Substitutions in a minibinder against a cyanobacterial thioredoxin family protein

The target is a thioredoxin family protein from Cyanophyceae, possibly a single domain of it: MTSLELTPTAIGSYAPDFEIRGTDSEVHHLARYLEKFKAVAVVFMANTSTDVKMYIEQLKTLQNSLQGQGFTLIGINPHDGNQDPSESFENMKKFATEQKLNFPYLWDSTQDVTRSFGATKIPTVFLLDATSKVRYRGAIDDNSPTGVKEEYLVKAIAALLKGEEIETTTTEAVGSEVRWR

The starting binder has 66 residues: MLELSYLFSEEEVEDLFRSPDFEAAMERAFERKQAYMRKYGWGRLRQTQEAFKRRLKRLRELYLEQ

In silico complex, binder last:
């Protein structure tokens, strides 16, 4: 059960804007991505999350296969390196290099972006369309013990890119809690 | 401050963060952000004044600690 003080951004509502620094030392603006891409998936992630580590190769494969079709991932780390040095911006850079990330990995240094999206679990995904509306939010997949049976994010992206209705628009994100400052 | 460079020069950031009436300065900064977003067609993206002020307060803390 997520905290009642945070409400995830609703399906069909406009996404929060952001302009935050990535591991490439550049500032990334959501607005600029929405000018370039038909679909943007924002993934709240962290260097030390075992759940994120289990998904990282799947995310990289998804990025590689779909980025030429008007899709991109954007990873956002909400954690404070002063509370946990392994989550420092310098360690985010190391993580991006070591994992060979093929999508932007940004630091929400104020935690305001994370709070505005209403993400409380890592990982949590918000899929945005080109008009900046949230079209899917929740988990990457169902993470079934007997093997993944529901590819929530992949199906949502495919439907969005084809201009079709997304069958499942909201799922429960499961993972570690966002650690607030 | 690089995070604000699309809206403000470094001199303007200094004036913002050292303003004697920071609350009013933040409100003017939010108006500038809104105008920027409307000018470039992104007025539909959500940003509330409250959220922007929280961001500015945190950025100011980081700026002044240097």
């Amino acid at each position: 059960m997520t905290s009642l003080e945070l409400t995830p951004t609703a399906i069909g509502s406009y996404a929060p804007d952001f302009e935050i620094r990535g591991t490439d030392s550049e500032v990334h603006h959501l607005a600029r991505y929405l000018e370039k891409f038909k679909a943007v998936a924002v993934v709240f992630m962290a260097n030390t999350s075992t759940d994120v580590k289990m998904y990282i190769e799947q995310l990289k494969t998804l990025q590689n296969s779909l980025q030429g079709q008007g899709f991109t991932l954007i990873g956002i780390n909400p954690h404070d390196g002063n509370q946990d040095p392994s989550e420092s911006f310098e360690n985010m850079k190391k993580f991006a290099t070591e994992q060979k990330l093929n999508f932007p990995y940004l630091w929400d240094s104020t935690q305001d972006v994370t709070r505005s999206f209403g993400a409380t679990k890592i990982p949590t995904v918000f899929l945005l369309d080109a008009t900046s509306k949230v079209r899917y939010r929740g988990a990457i997949d169902d993470n079934s013990p007997t093997g993944v049976k529901e590819e929530y994010l992949v199906k949502a992206i495919a439907a969005l890119l084809k201009g079709e209705e997304i069958e499942t628009t909201t799922t429960e994100a499961v993972g570690s809690e966002v650690r607030w400052r | 401050m690089l995070e604000l460079s699309y809206l403000f020069s470094e001199e303007e950031v200094e004036d913002l963060f050292r303003s004697p009436d920071f609350e009013a300065a933040m409100e003017r900064a939010f108006e500038r952000k809104q105008a920027y977003m409307r000018k470039y067609g992104w007025g539909r993206l959500r940003q509330t004044q409250e959220a922007f002020k929280r961001r500015l307060k945190r950025l100011r803390e980081l700026y002044l600690e240097q």

The target site combines a loop and strand from Y14 to R21, a neighbouring strand and helix from E26 to E35, and a patch from W107 to S116. The binder meets it with its N-terminal loop, its second and third helices, and the loop between them. All structures and binding effects here are computed, not measured, and may be mistaken. Each design is compared with the reference, the best design so far, which is initially the starting binder.

Design 1 changes L to E at position 2, G to D at position 43 and R to Y at position 55, and is inferior by the score. In the reference, binder L2 rests on target R21 and V27, R55 forms a salt bridge with target E19, and G43 has no steady contact. The variant cannot be placed reliably, so its contacts are unknown.

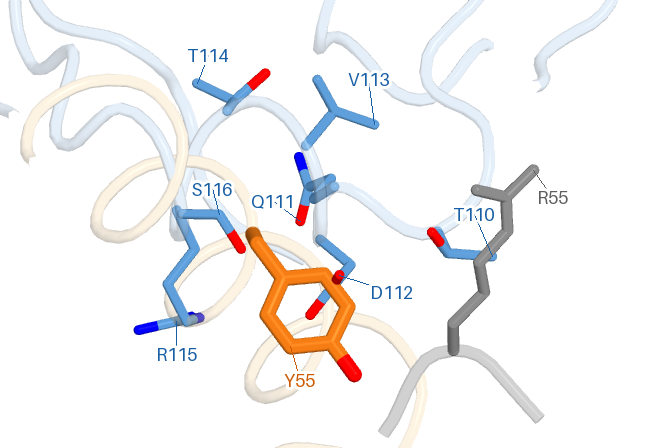
R to Y at position 55, overlaid on the reference pose near target T110, D112 and R115, with the old side chain gray, the new one orange and target residues blue. Only one of the repeated predictions is pictured each time, with dashes for its possible hydrogen bonds; the text goes by what most predictions agree on, which may be fewer bonds.

Design 2, with P to G at position 20 and M to R at position 37, also scores as inferior. Binder M37 lay against target D17, while P20 made no lasting contact. Glycine may loosen the binder's loop, but without a dependable pose the cause stays open.

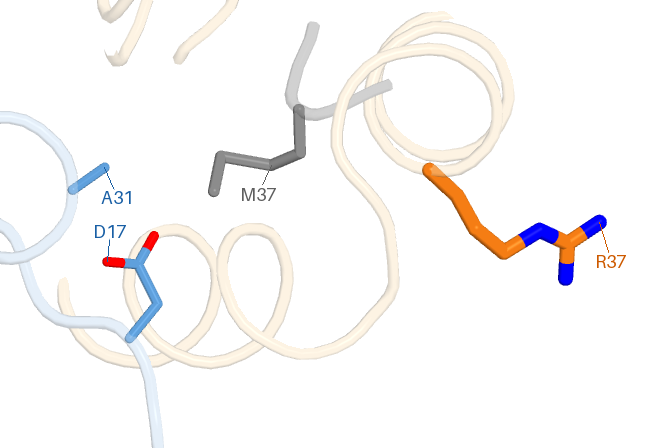
M to R at position 37, overlaid on the reference pose beside target D17 and A31.

Design 3 pairs Q to E at position 47 with R to Y at position 55, and the score rates it inferior. Its placement is uncertain. Both substitutions make the binder more negative, which may suit the acidic surface around target E19 and D112 poorly.

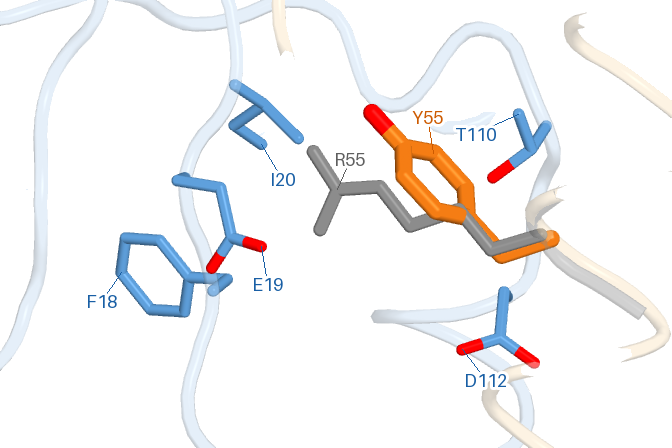
R to Y at position 55, overlaid on the reference pose near target E19, T110 and D112.

Design 4 combines M to R at position 37 with R to Y at position 55. It is superior by the score and becomes the reference. Binder R37 turns simple packing on target D17 into a salt bridge. Y55 gives up the salt bridge to target E19 and the contact with D112, but hydrogen bonds to the E19 backbone and packs against E19 and T110. Each substitution fared poorly with other partners, so they may complement each other, one restoring the positive charge that the other removes.

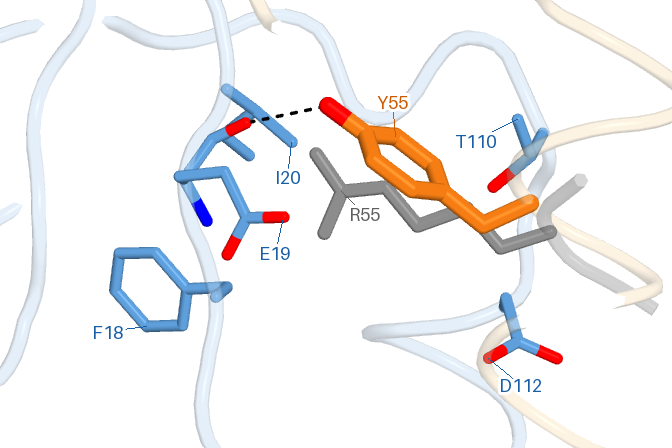
R to Y at position 55, with target E19, I20, T110 and D112.

In design 5, L to E at position 2, G to D at position 43 and Q to E at position 47 give a markedly inferior score. No trustworthy pose emerges. Binder Q47 grazed target D17 and E19, so a glutamate there could be repelled, though it is only one of three added acids.

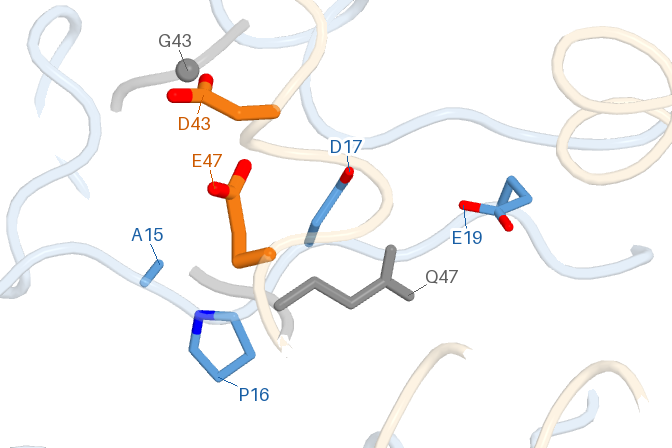
Q to E at position 47 and G to D at position 43, overlaid on the reference pose near target D17 and E19.

Design 6 carries L to E at position 2 and E to S at position 23, and is far inferior. Binder L2 covered target R21 and V27, whereas E23 had no regular contact. The binding mode is unresolved, and neither substitution can be singled out.

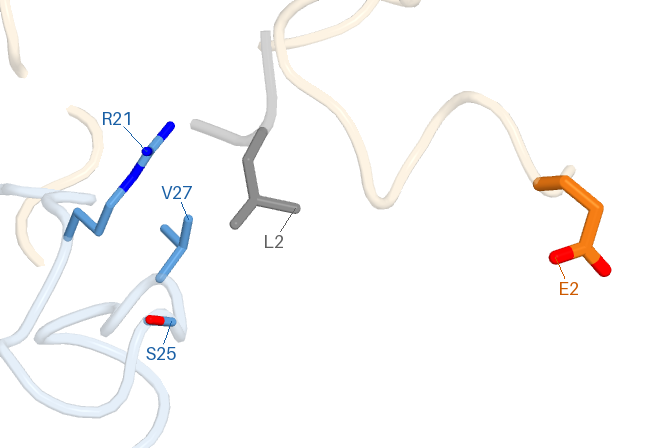
L to E at position 2, overlaid on the reference pose beside target R21 and V27.

Design 7 changes E to D at position 3 and L to H at position 59, with an inferior result. Binder E3 paired with target R21 and lay against V27, while L59 had no steady partner. The shorter aspartate may reach R21 less well, but no reliable pose confirms this.

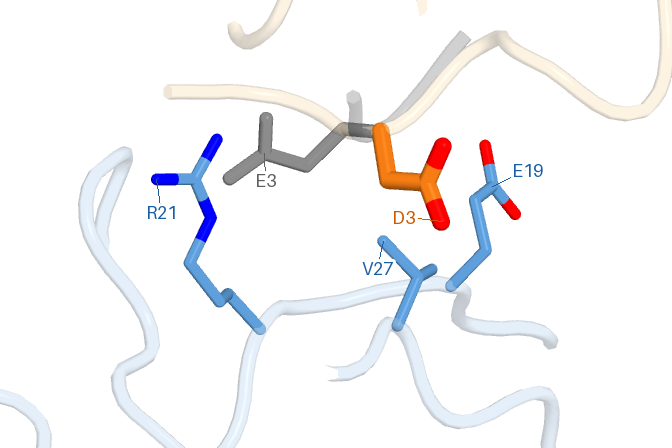
E to D at position 3, overlaid on the reference pose near target R21 and V27.

For design 8, W to Q at position 42 and R to K at position 54 prove far inferior by the score. Binder W42 covered target H29, A31 and R32 and hydrogen bonded to E35, and R54 formed a salt bridge with target D112. The new pose is doubtful. Lysine keeps the charge, but glutamine probably cannot replace the broad indole surface.

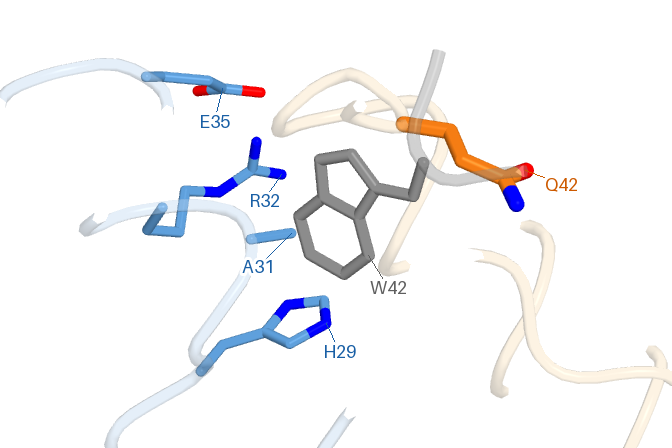
W to Q at position 42, with target H29, A31, R32 and E35.

Design 9, with R to I at position 44 and L to D at position 59, is strongly inferior and has no secure placement. Binder R44 lay against target Y14, a contact that isoleucine may not reproduce. Aspartate could also weaken the binder's third helix.

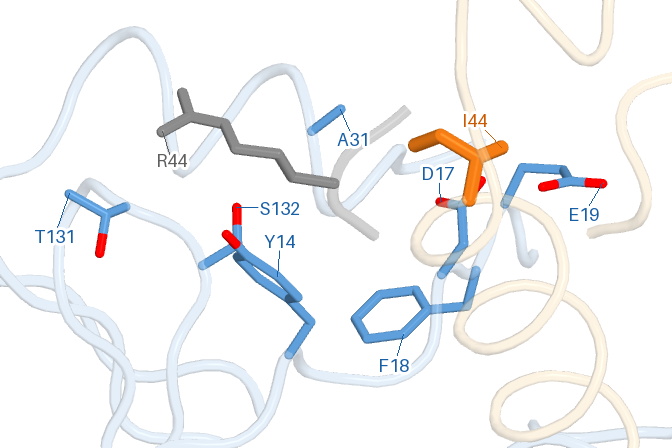
R to I at position 44, overlaid on the reference pose near target Y14 and S132.

Design 10 changes Y to Q at position 36, L to A at position 45 and F to S at position 52. Its score is far inferior, and its pose uncertain. Binder L45 filled a pocket lined by target A15, D17, L30, A31, L34 and S132, which alanine would leave largely empty. Binder Y36 also hydrogen bonded to target R32 and F52 brushed E19, so the cost may be shared.

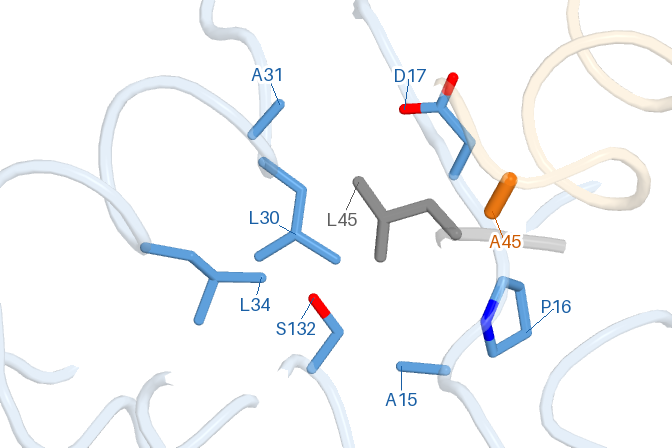
L to A at position 45, overlaid on the reference pose among target A15, L30, A31 and L34.

Design 11 introduces L to F at position 2 and Y to H at position 6, and is inferior by a wide margin. Binder Y6 hydrogen bonded to target E19 and packed against H29. Histidine may fall short of that bond, and phenylalanine may fit poorly at target V27, although the new contacts are undetermined.

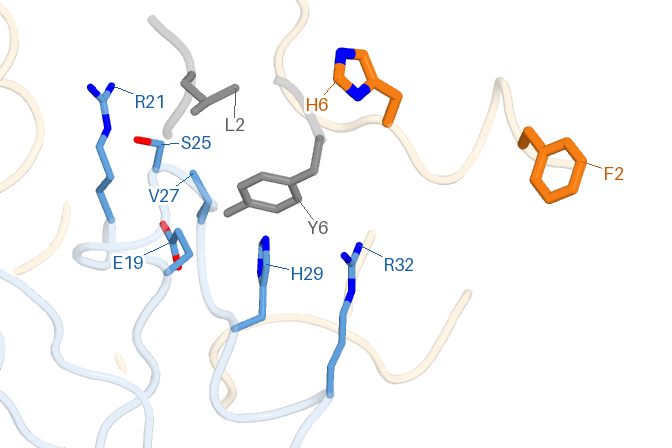
Y to H at position 6 and L to F at position 2, overlaid on the reference pose near target E19, V27 and H29.

The score finds design 12, with E to R at position 3 and Q to S at position 47, far inferior. It cannot be positioned with confidence. Charge reversal at binder position 3 would replace the salt bridge to target R21 with repulsion, a likelier cause than losing the marginal contacts of binder Q47.

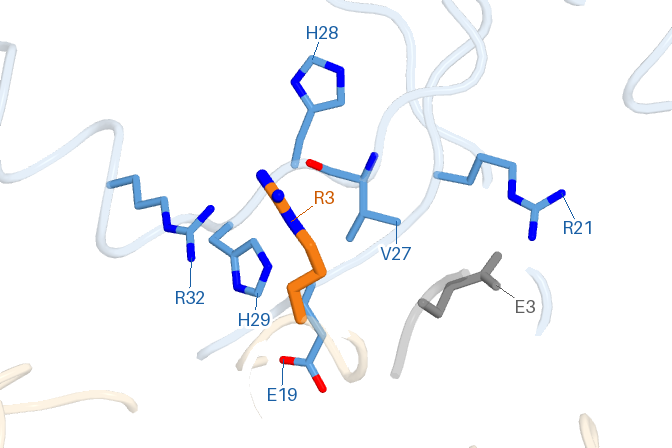
E to R at position 3, overlaid on the reference pose near target R21 and V27.

Design 13 changes Y to H at position 40 and E to P at position 50. It is far superior by the score and replaces the reference. Neither old residue had a steady contact, and of the new ones only H40 grazes target E35, so contacts do not explain the gain. Proline near the start of the binder's third helix might stiffen the backbone, and it also removes a negative charge.

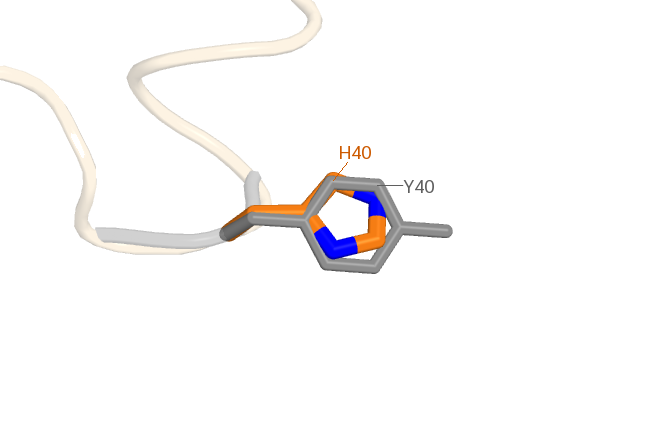
Y to H at position 40, with no target residue close enough to be drawn.

Design 14 brings together L to E at position 2, A to E at position 35 and L to E at position 62. The score is superior, and all three are carried forward. Binder E2 keeps the leucine's contact with target V27, binder E35 makes no steady contact, and E62 now brushes target W107. Elsewhere, binder R58 gains packing and a hydrogen bond to the backbone of target S109, while L45 loses touch with target L30. The credit cannot be divided, but glutamate at position 2, seen earlier in inferior designs, is tolerated in this setting.

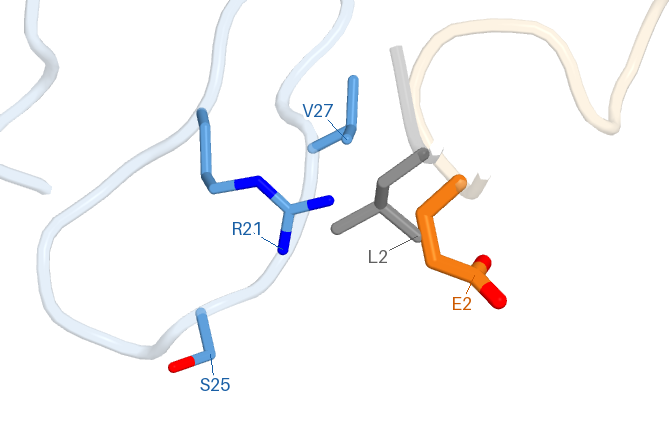
L to E at position 2, with target R21, S25 and V27.

With R to K at position 37, W to I at position 42 and A to S at position 51, design 15 is markedly inferior and lacks a credible pose. Binder R37 paired with target D17, W42 engaged A31, R32 and E35, and A51 sat against D112. Isoleucine cannot hydrogen bond to target E35, and this second setback involving W42 suggests that the indole matters, though neither design isolates it.

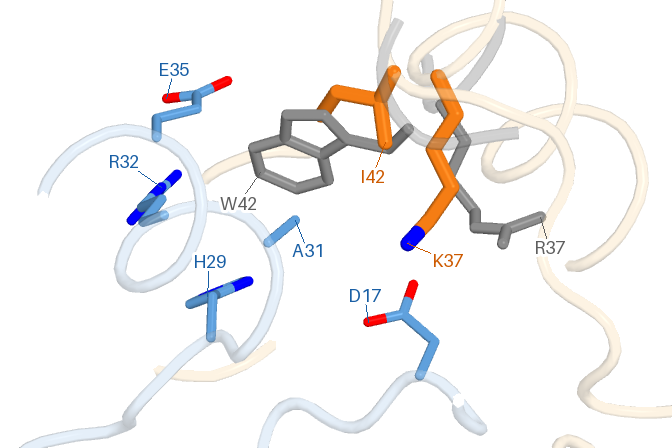
W to I at position 42 and R to K at position 37, overlaid on the reference pose near target D17, A31, R32 and E35.

Design 16 changes G to D at position 43 and Q to K at position 49, and is superior by the score, becoming the reference. Neither position holds a steady contact before or after. Binder L45 regains target L30 and Y55 loses target T110, shifts that do not clearly explain the gain. Aspartate 43 appeared earlier in inferior designs, and here the lysine may offset its charge.

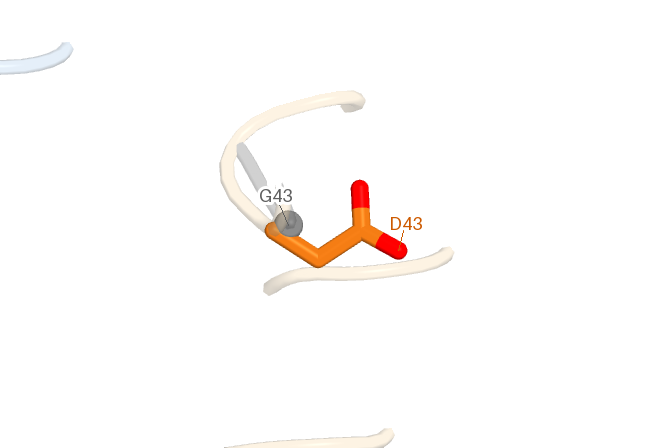
G to D at position 43, with no target residue close enough to be drawn.

Design 16 is the best overall, far superior to the start by the score and with a confidently predicted interface. It retains the substitutions of designs 4, 13, 14 and 16: MEELSYLFSEEEVEDLFRSPDFEAAMERAFERKQEYRRKHGWDRLRQTKPAFKRYLKRLREEYLEQ

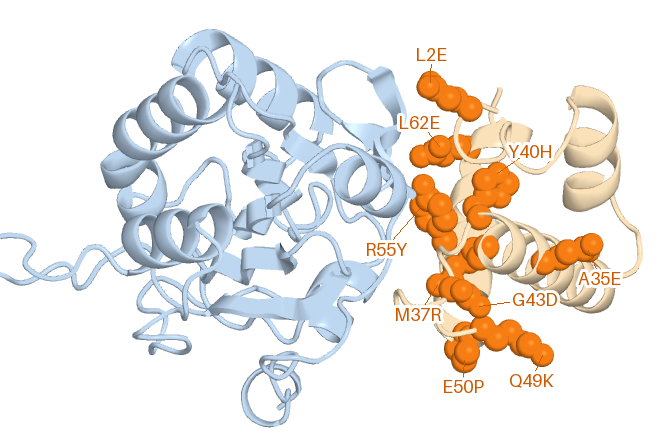
The final complex, with the target pale blue, the binder pale orange and side chains that differ from the start as orange spheres.

The predictions favor a binder that places a leucine-sized hydrophobic side chain at position 45 in the pocket by target L30, A31 and L34, with tryptophan at 42 against the adjoining helix. Binder R44 lies on target Y14, while R46, never varied, hydrogen bonds to target T9 and pairs its backbone with A15 and D17. Target acids E19, D17 and D112 are best met by positive side chains at binder positions 33, 37 and 54, respectively, and target R21 by glutamate at 3. Tyrosines at binder positions 6 and 55 supply hydrogen bonds to target E19, the latter favored alongside R37.

The predictions disfavor designs that shrink binder residues 42 or 45, shorten or reverse the acid at 3, replace Y6, or put an acid at 47, though each was tested only alongside other substitutions. Positions with little direct contact also deserve attention, as the pair at 40 and 50 shows, and a substitution from an inferior design can still belong in a superior one.